Client: The binder covers a patch of strands and loops near the start of the target, a phage integrase SAM-like domain and Arm DNA-binding domain-containing protein from Bacteroidales. The sequences come first.
Target sequence: MRMIFKVSYYVRSNYENKQGKSPLMIRIFLNGEMLNVGSSGIYIDKKLWNNSTNRVKGRGSESLNLNAQLDNISNSLQMIFKKHEFDEDLTLDKIKSIFLGKNKVKTTFVEFYDKYLEDIKAQVGAGKSIALYHKYSAARSHFVNFLHAKYGRKDLMPGELTHLIIHDFEIYLKTVVSLKSNSATKTLKFFKTVVIFAQKCGVMTHDPFLNHHFHLEPVDRGFLTDVDTN
Starting binder sequence: MTEAQRELLEAIVERSPDYGEKMARSIDRARREYEAQAREAEEAGDEGYTPESAEEDLESFMEELIKLVGEDFVENFGEELAQ

Folding the sequences together gives this model.
């Protein structure tokens, strides 16, 4: 049986933004099944929508541009289908998940970090200490302050977190925050744990720590002699 | 649902019973999704998406599904469906 994959759009009923425009929603169809994908992100005056042709009415530059945006969405979904069309486990849910996954990396890094902090806080008293929560929180605050000081930014997308930024952040910890080398290393290790979790969650597809070397310097004991710890 | 739509559905189910199950699952899921959207709007105090809106979108969903299933059958079973 030949597999027929189709993309269609509809105007969401009775939903208008402040400009009186309604969102175009996406549906996908395969072999008798159909599934809502979500919003296309395109808002139109519903009077301009031709449901029979599944196109925006008119020949003006705005209509041509909107229909080109719809074609881009349709082509993306078609390419996902064609890449996977011979997979034994192919489903509309898989196609939807792949399509939306291309857009799920829209969370910023600090927003993701804050979710990780909430998870740690929820576990305080159930295997994690409040002191651990404070260490992760301190590392987050140093990073945000670093972004502001170095780049004039409040946040960044996960893909922007490069090896150079890690290098500069370590320098910031040692020079501006004035942490001793071992303390800066520990702070950076807490930060790295969140980066690893972002990689496991698919939020980040690269490793900014790949070539980063952690060094612990020997602790100078000086004349701390028989201060009995008894 | 129109009489022509019902006749098409009966012909499709007769030739491919698993399409009936696929269509039913798709419609049931869409119903739950649209009804949930209306509930979420009500809880948020958003007057824009109502149970009536959900019903309209579900009808649109069913109409599009029937259309696409019919096109799918024409491409796979050719002259047989066109008669």
């Amino acid at each position: 049986m030949r597999m027929i994959f189709k993309v269609s759009y509809y105007v969401r009923s009775n939903y208008e933004n402040k400009q009186g425009k309604s969102p175009l929603m996406i549906r996908i169809f395969l072999n008798g099944e159909m599934l809502n994908v979500g919003s296309s992100g395109i808002y139109i005056d519903k009077k301009l929508w031709n449901n029979s042709t599944n196109r925006v009415k008119g020949r003006g530059s705005e209509s041509l541009n909107l229909n080109a945006q719809l074609d881009n969405i349709s082509n993306s979904l078609q390419m996902i289908f064609k890449k996977h069309e011979f997979d034994e486990d192919l489903t509309l849910d898989k196609i939807k998940s792949i399509f939306l996954g291309k857009n799920k990396v829209k969370t910023t890094f600090v927003e993701f970090y804050d979710k990780y902090l909430e998870d740690i806080k929820a576990q305080v008293g159930a295997g994690k200490s409040i002191a651990l929560y404070h260490k992760y929180s301190a590392a987050r605050s140093h990073f945000v302050n670093f972004l502001h000081a170095k780049y004039g930014r409040k946040d960044l997308m996960p893909g922007e977190l490069t090896h150079l930024i890690i290098h500069d952040f370590e320098i910031y910890l040692k020079t501006v925050v004035s942490l001793k080398s071992n303390s800066a290393t520990k702070t950076l290790k807490f930060f790295k744990t969140v980066v690893i979790f972002a990689q496991k969650c698919g939020v980040m597809t690269h490793d900014p720590f790949l070539n980063h070397h952690f060094h612990l310097e020997p602790v100078d004991r000086g004349f701390l002699t028989d201060v009995d710890t008894n | 649902m129109t009489e022509a739509q019902r006749e098409l559905l009966e012909a499709i189910v007769e030739r491919s019973p698993d399409y009936g199950e696929k269509m039913a699952r798709s419609i049931d899921r869409a119903r739950r999704e649209y009804e949930a959207q209306a509930r979420e709007a009500e809880e948020a105090g958003d007057e824009g998406y109502t149970p009536e809106s959900a019903e309209e979108d579900l009808e649109s969903f069913m109409e599009e599904l029937i259309k696409l299933v019919g096109e799918d059958f024409v491409e796979n079973f050719g002259e047989e469906l066109a008669q």
What does that patch offer a binder?

Consultant: A greasy centre, F29 and M34, with I4 and M1 towards one end. Around it lie polar Y10, S8, S13 and N36, and positive K6, R12 and R27. D93, on a nearby helix, adds a negative charge. The binder lays helices 2 and 3 across this patch. Nothing here is measured in a lab: a structure prediction model supplies the structures, and its score for the interface decides how each swap is judged. The starting design is the first baseline, replaced only by a mutant that scores above it.

Client: The first mutant has Y19I, S26L and A30Y on helix 2, and E56D on helix 3. How does it fare?

Consultant: It scores far below the baseline. Y19 lay against the target's M1, N31 and G32, S26 H-bonded to the backbone of M34, and E56 H-bonded to S13. Now the binder sits differently: I19, L26 and Y30 hold nothing steadily, and D56 pairs with the target's K189. Leucine cannot replace serine's H-bond, which may contribute, but the four swaps can't be separated.

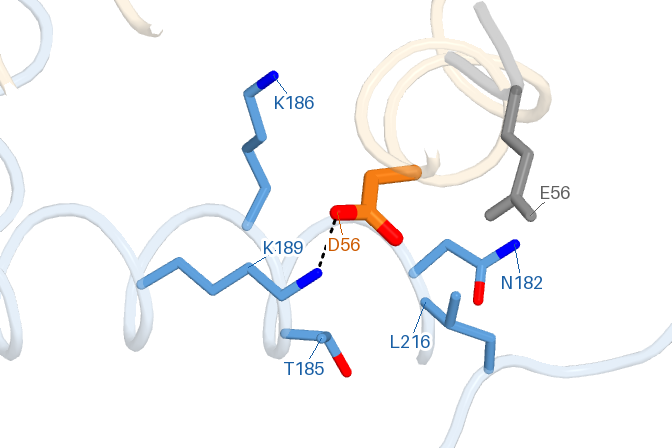
Close-up of E56D near the target's K186 and K189, with the old side chain gray, the new one orange and the target's residues blue. These views use one predicted model apiece and draw its polar contacts as dashes; the text follows the consensus of the predictions, so the two can differ.

Client: Next, Y19K, R29Q and E33R on helix 2, with E64M on helix 3?

Consultant: Predicted binding is much weaker. The binder's R29 formed a salt bridge with the target's D93 and its E33 an H-bond with N36; Q29 and R33 keep no steady contact. K19 only grazes M1. M64 still lies against S8 and M34 but loses the H-bond to S8. A likely factor is that neutral glutamine cannot pair with D93's charge.

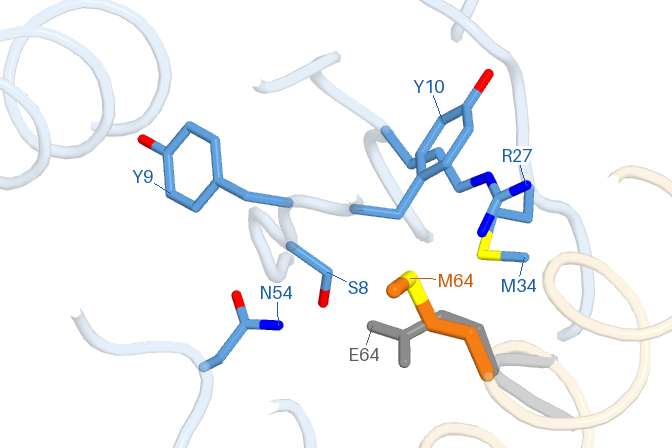
Close-up of E64M beside the target's S8, R27 and M34.

Client: And K22Y on helix 2 with F61P and E64A on helix 3?

Consultant: This mutant is far less likely to bind, by the model. K22 had H-bonded to the backbone of the target's N31, F61 had covered R27, M34 and N36, and E64 had H-bonded to S8. The model finds no placement it trusts, so the new contacts can't be read. Proline tends to break helices, which makes F61P a suspect, though not a proven one.

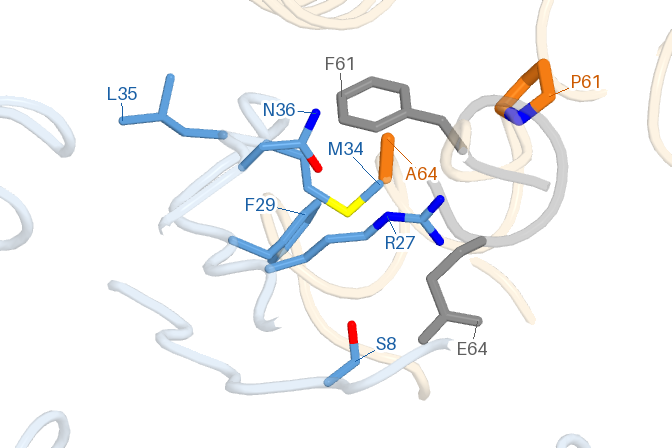
Close-up of F61P and E64A over the target's S8, R27, M34 and N36.

Client: What about three neighbours on helix 2: R29N, A30Q and Y34F?

Consultant: They are predicted to be severely damaging together. Y34 H-bonded to the target's Y10, R27 and N36; F34 has no hydroxyl, makes none of these bonds and only brushes Y10 and N36. N29 loses the salt bridge with D93. Q30 does gain an H-bond to the backbone of N36, but that doesn't rescue the mutant. The lost polar and charged partners probably matter more.

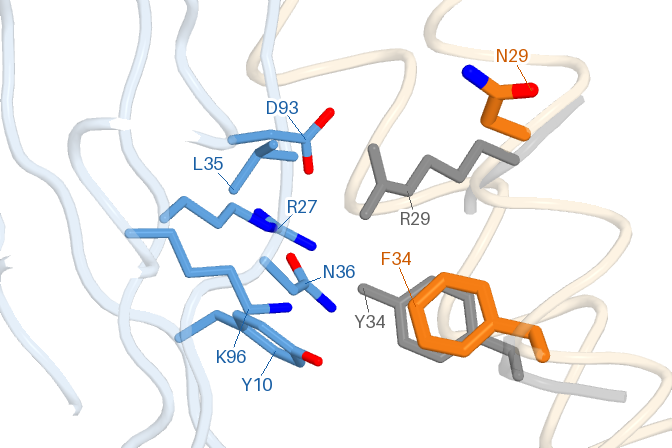
Close-up of Y34F and R29N near the target's Y10, R27, N36 and D93.

Client: Then Y49Q in the loop, with S53H, S60Q and F61I on helix 3?

Consultant: A much poorer predicted binder. Y49 had rested on the target's R12, S53 on S13 and F61 on R27, M34 and N36, while S60 H-bonded to R27. Again no trustworthy placement emerges. Isoleucine is greasy but lacks phenylalanine's aromatic ring, which may be one cause among four.

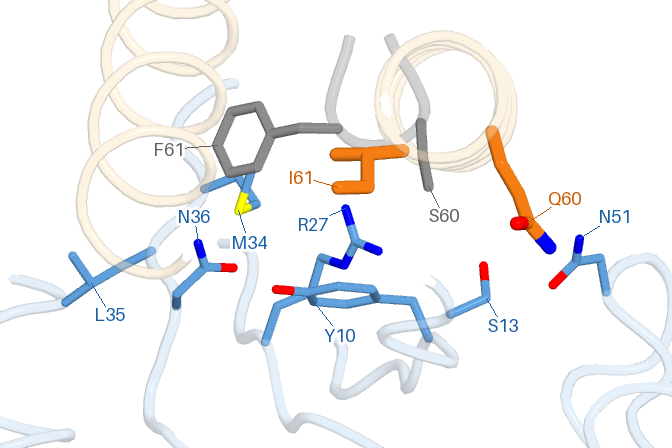
Close-up of F61I and S60Q near the target's R27, M34 and N36.

Client: Now Q37E on helix 2, with D57N, L65F and E75D on helix 3?

Consultant: The mutant scores below the baseline, though it keeps a readable pose. D57 H-bonded to the backbone of the target's S13, and its own backbone H-bonded to R27; N57 merely skims Y10, N14 and R27. E37 gives up R12 for K200. F65 spreads over F29, G32, E33 and M34, and D75 pairs with K6, so not every contact suffers. Losing aspartate's charge at 57 may weigh against those gains.

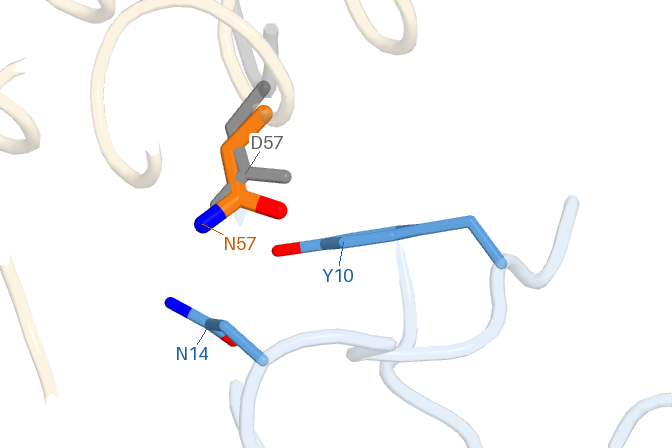
Close-up of D57N beside the target's Y10 and N14.

Client: Y19H on helix 2, G48N in the loop and D72S on helix 3?

Consultant: Together they are predicted to be advantageous, so this mutant becomes the baseline. H19 keeps only M1 of the target residues Y19 touched. N48 retains the backbone H-bond to N14, and S72 still lies on I4 and F29. E75 now pairs with the target's K6. Removing a charge beside greasy F29 might help, but no swap is tested alone.

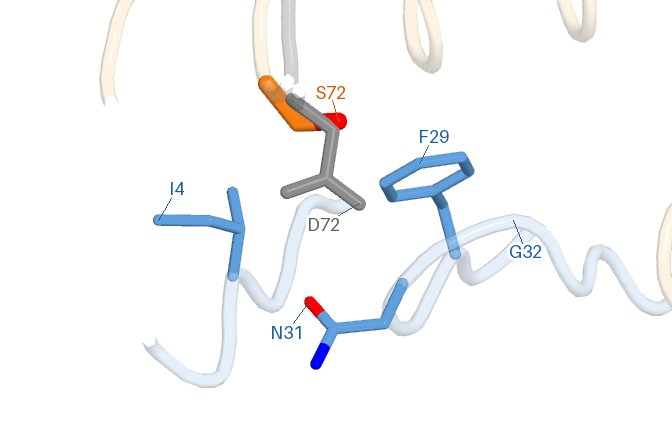
Close-up of D72S near the target's I4 and F29.

Client: On that baseline, E21V on helix 2 with E64D and V69A on helix 3?

Consultant: Predicted binding is about the same, so the baseline stays. D64 keeps the H-bond to the target's S8 and adds a salt bridge with R27. A69, being smaller, lets go of G32 but still touches F29. H19 gains an H-bond to the backbone of N31, while position 21 touches nothing before or after. The contacts don't explain why these gains bring no benefit.

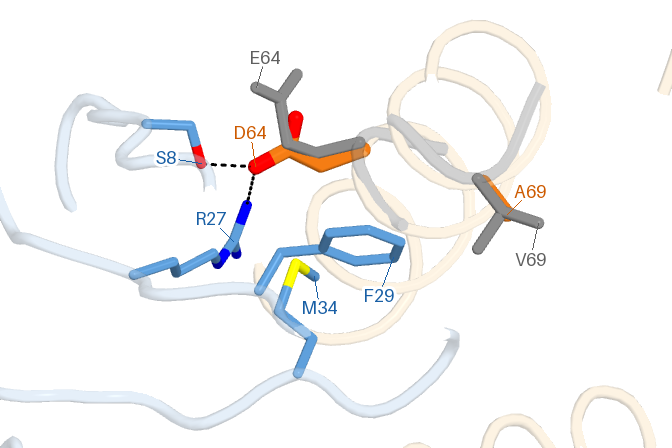
Close-up of E64D and V69A near the target's S8, R27, F29 and M34.

Client: Suppose E64D and V69A return, now with L9Y on helix 1 and A82L in the tail?

Consultant: This one is a better predicted binder and becomes the new baseline. D64 and A69 make the same contacts as in the previous mutant, and H19 again reaches N31, now with G32 too. Positions 9 and 82 touch no target residue. The contacts don't show where the advantage comes from, and it can't be credited to E64D and V69A alone.

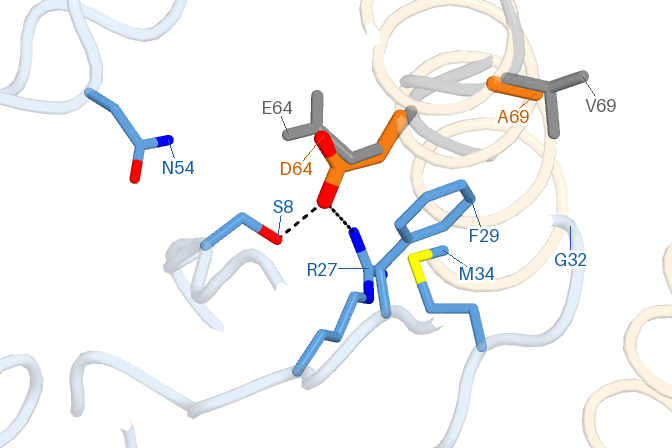
Close-up of E64D and V69A near the target's S8, R27, F29 and M34.

Client: V13A on helix 1, F73L on helix 3 and E79P in the loop after it?

Consultant: All three are predicted to be tolerated, with no real change, and the baseline stays. None of these positions meets the target in either version. H19 loses its H-bond to the backbone of N31, while K22 comes to rest on G32. Distance from the interface probably explains the small effect.

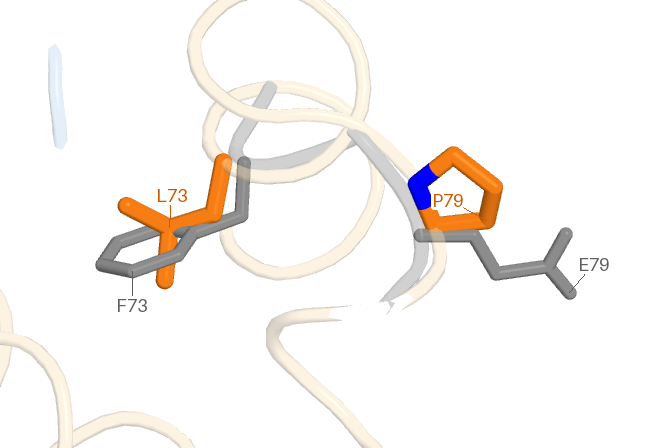
Close-up of F73L and E79P, where no target residue is close enough to be drawn.

Client: H19N, K22M and M23H on helix 2, plus D57E on helix 3?

Consultant: The model rates this mutant less likely to bind. N19 barely meets the target's N31 and G32 and loses the H-bond that H19 made. M22 moves from E33 to G32, and H23 still holds G32. E57 reaches Y10 and forms a salt bridge with R12, but gives up S13 and R27. The longer side chain may not fit the spot D57 filled.

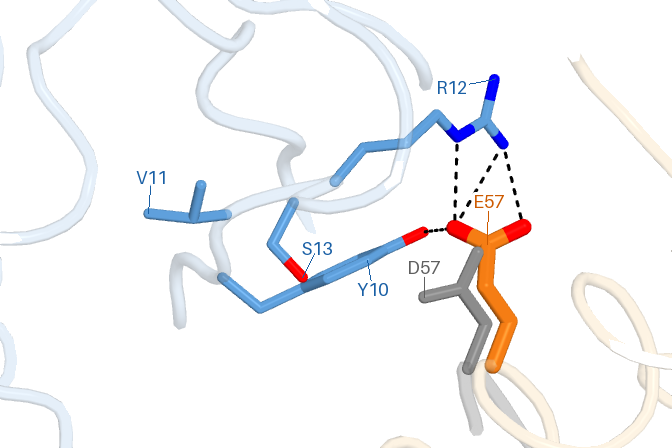
Close-up of D57E near the target's Y10, R12 and S13.

Client: E47Q in the loop, with D57T and L65M on helix 3?

Consultant: Predicted binding is weaker. T57 only skims the target's Y10 and R27, losing the H-bonds to S13 and R27. M65 stays on M34 but leaves F29. Position 47 has no contact either way. Threonine carries no charge, a plausible handicap at 57, though L65M could share the blame.

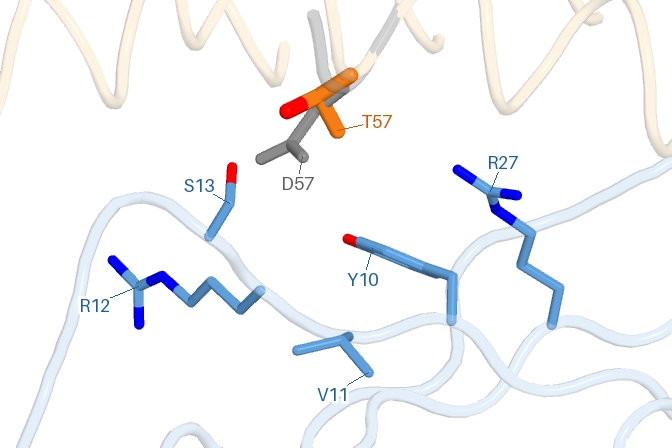
Close-up of D57T near the target's Y10, S13 and R27.

Client: Three greasy swaps on helix 3: D64I, A69L and E75F?

Consultant: A far poorer predicted binder. D64 had bonded to the target's S8 and R27, and E75 had formed salt bridges with R2 and K6. I64 keeps only M34, and F75 just lies against R2 and I4. L69 regains G32, yet H19 loses all its contacts with N31 and G32. Greasy side chains cannot replace the lost charge pairs, a likely part of the drop.

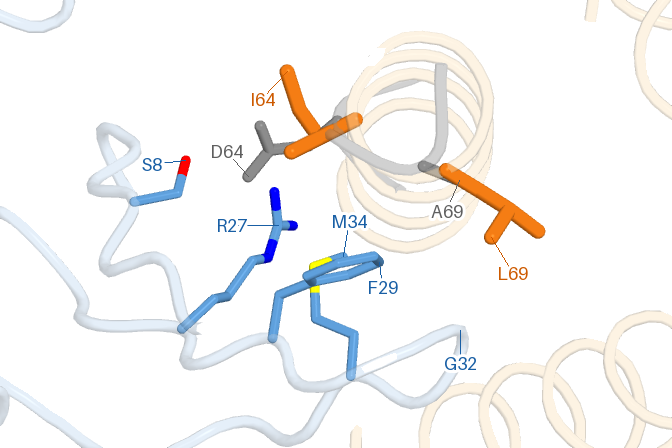
Close-up of D64I and A69L near the target's S8, R27, F29 and M34.

Client: L65M, L68F and E75D, also on helix 3?

Consultant: The mutant scores below the baseline. M65 again leaves the target's F29. F68 covers more, reaching K6, S8, F29 and M34. D75 keeps its salt bridge with R2 but loses K6, perhaps because aspartate is shorter than glutamate. The extra surface under F68 doesn't make up the difference.

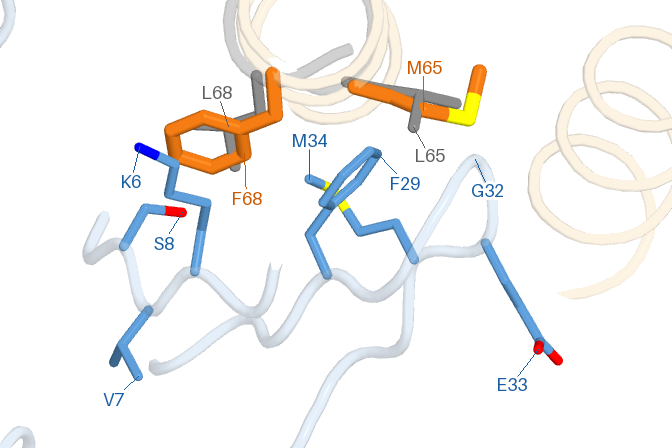
Close-up of L68F and L65M near the target's K6, S8, F29 and M34.

Client: E47P in the loop, with K67R and V74I on helix 3?

Consultant: Predicted to be tolerated: about level, so no new baseline. K67 had H-bonded to the backbone of the target's S52, while R67 only brushes S8 and N54. Positions 47 and 74 make no contact. That lost H-bond seems to count for little.

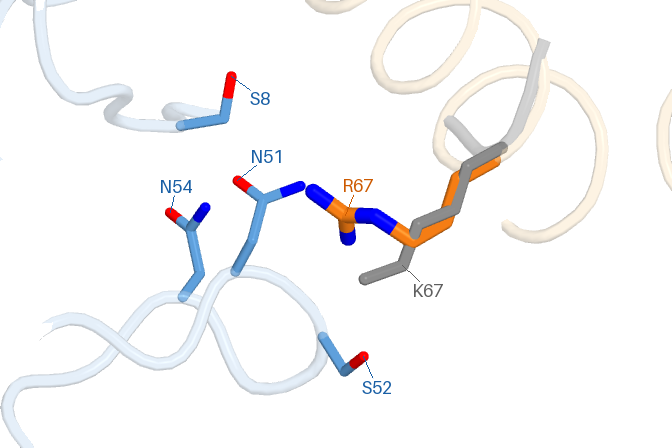
Close-up of K67R near the target's S8, S52 and N54.

Client: R29F and Y34R on helix 2, with S60L and A69R on helix 3?

Consultant: Predicted binding is much weaker, and no reliable placement is left to inspect. At stake were the salt bridge from R29 to the target's D93, the H-bonds from Y34 to Y10, R27 and N36, S60's H-bonds to R27, and A69's contact with F29. R34 would bring positive charge close to R27, a probable source of repulsion.

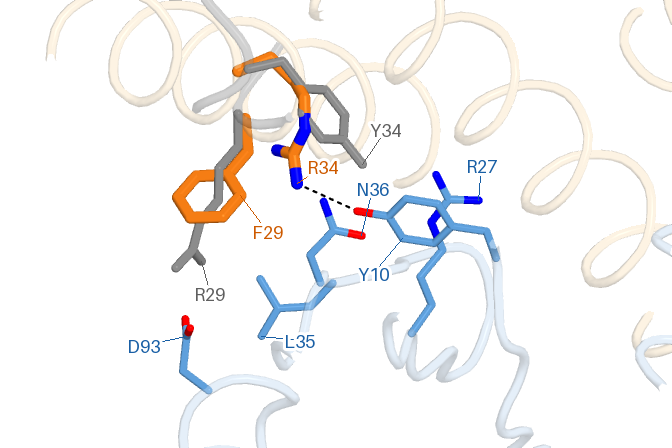
Close-up of Y34R and R29F near the target's Y10, R27, N36 and D93.

Client: K22S and Y34N on helix 2, with Y49H in the loop?

Consultant: This is a poorer predicted binder. N34 loses every contact Y34 had with the target's Y10, R27 and N36, probably because it is smaller and has no ring. S22 still touches E33 and adds G32, and H49 keeps R12 with an added H-bond. D57 also loses its hold on S13.

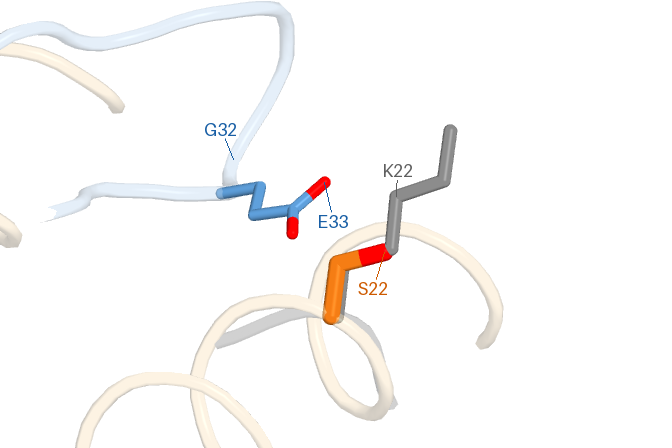
Close-up of K22S near the target's G32 and E33.

Client: N48Y in the loop, with S60P and L65K on helix 3?

Consultant: Predicted to be severely damaging, again without a dependable pose. N48 had a backbone H-bond to the target's N14, S60 H-bonded to R27, and L65 lay on F29 and M34. Lysine would put a charge against that greasy pair, a likely problem, but proline within the helix is another.

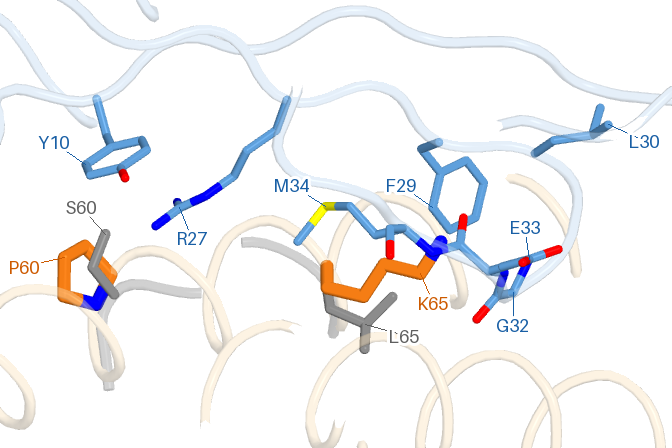
Close-up of L65K and S60P near the target's R27, F29 and M34.

Client: Which design stands best overall?

Consultant: The baseline carrying Y19H, G48N, D72S, L9Y, E64D, V69A and A82L. By the model it is more likely to bind than the starting design; whether it truly binds is unknown.
Best design sequence: MTEAQRELYEAIVERSPDHGEKMARSIDRARREYEAQAREAEEAGDENYTPESAEEDLESFMEDLIKLAGESFVENFGEELLQ

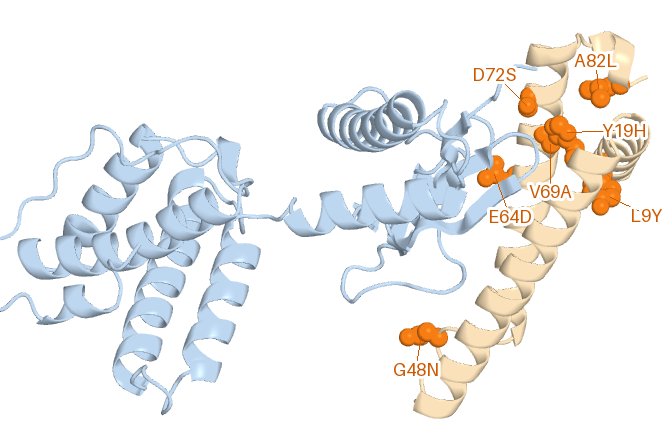
The whole complex, target pale blue and binder pale orange, with the side chains that differ from the start as orange spheres.

Client: So what does this target want from a binder?

Consultant: The predictions favor a greasy core with polar and charged residues around it. For the core, keep L65 on the target's F29 and M34, and aromatic F61 over R27, M34 and N36. Phenylalanine, methionine and lysine at 65 all sit in weaker mutants, as do proline and isoleucine at 61.

On helix 2, keep R29 for D93, and Y34 with both its ring and its hydroxyl for Y10, R27 and N36. Every replacement tried at either position comes with a loss. Position 19 accepts histidine in the best design, while isoleucine, lysine and asparagine appear in weaker ones.

On helix 3, an acid at 64 suits S8 and R27, aspartate at 57 suits S13, and glutamate at 75 suits R2 and K6. A small residue at 69 is compatible with the best design; leucine and arginine there accompany large losses. Serine at 60 looks worth keeping for R27.

Avoid proline within helix 3, greasy swaps at the acidic positions, and positive charge facing F29 or R27. Positions that don't touch the target, such as 13, 73, 74 and 79, look freer to vary. Because swaps came in groups, these are leanings rather than proofs for single residues.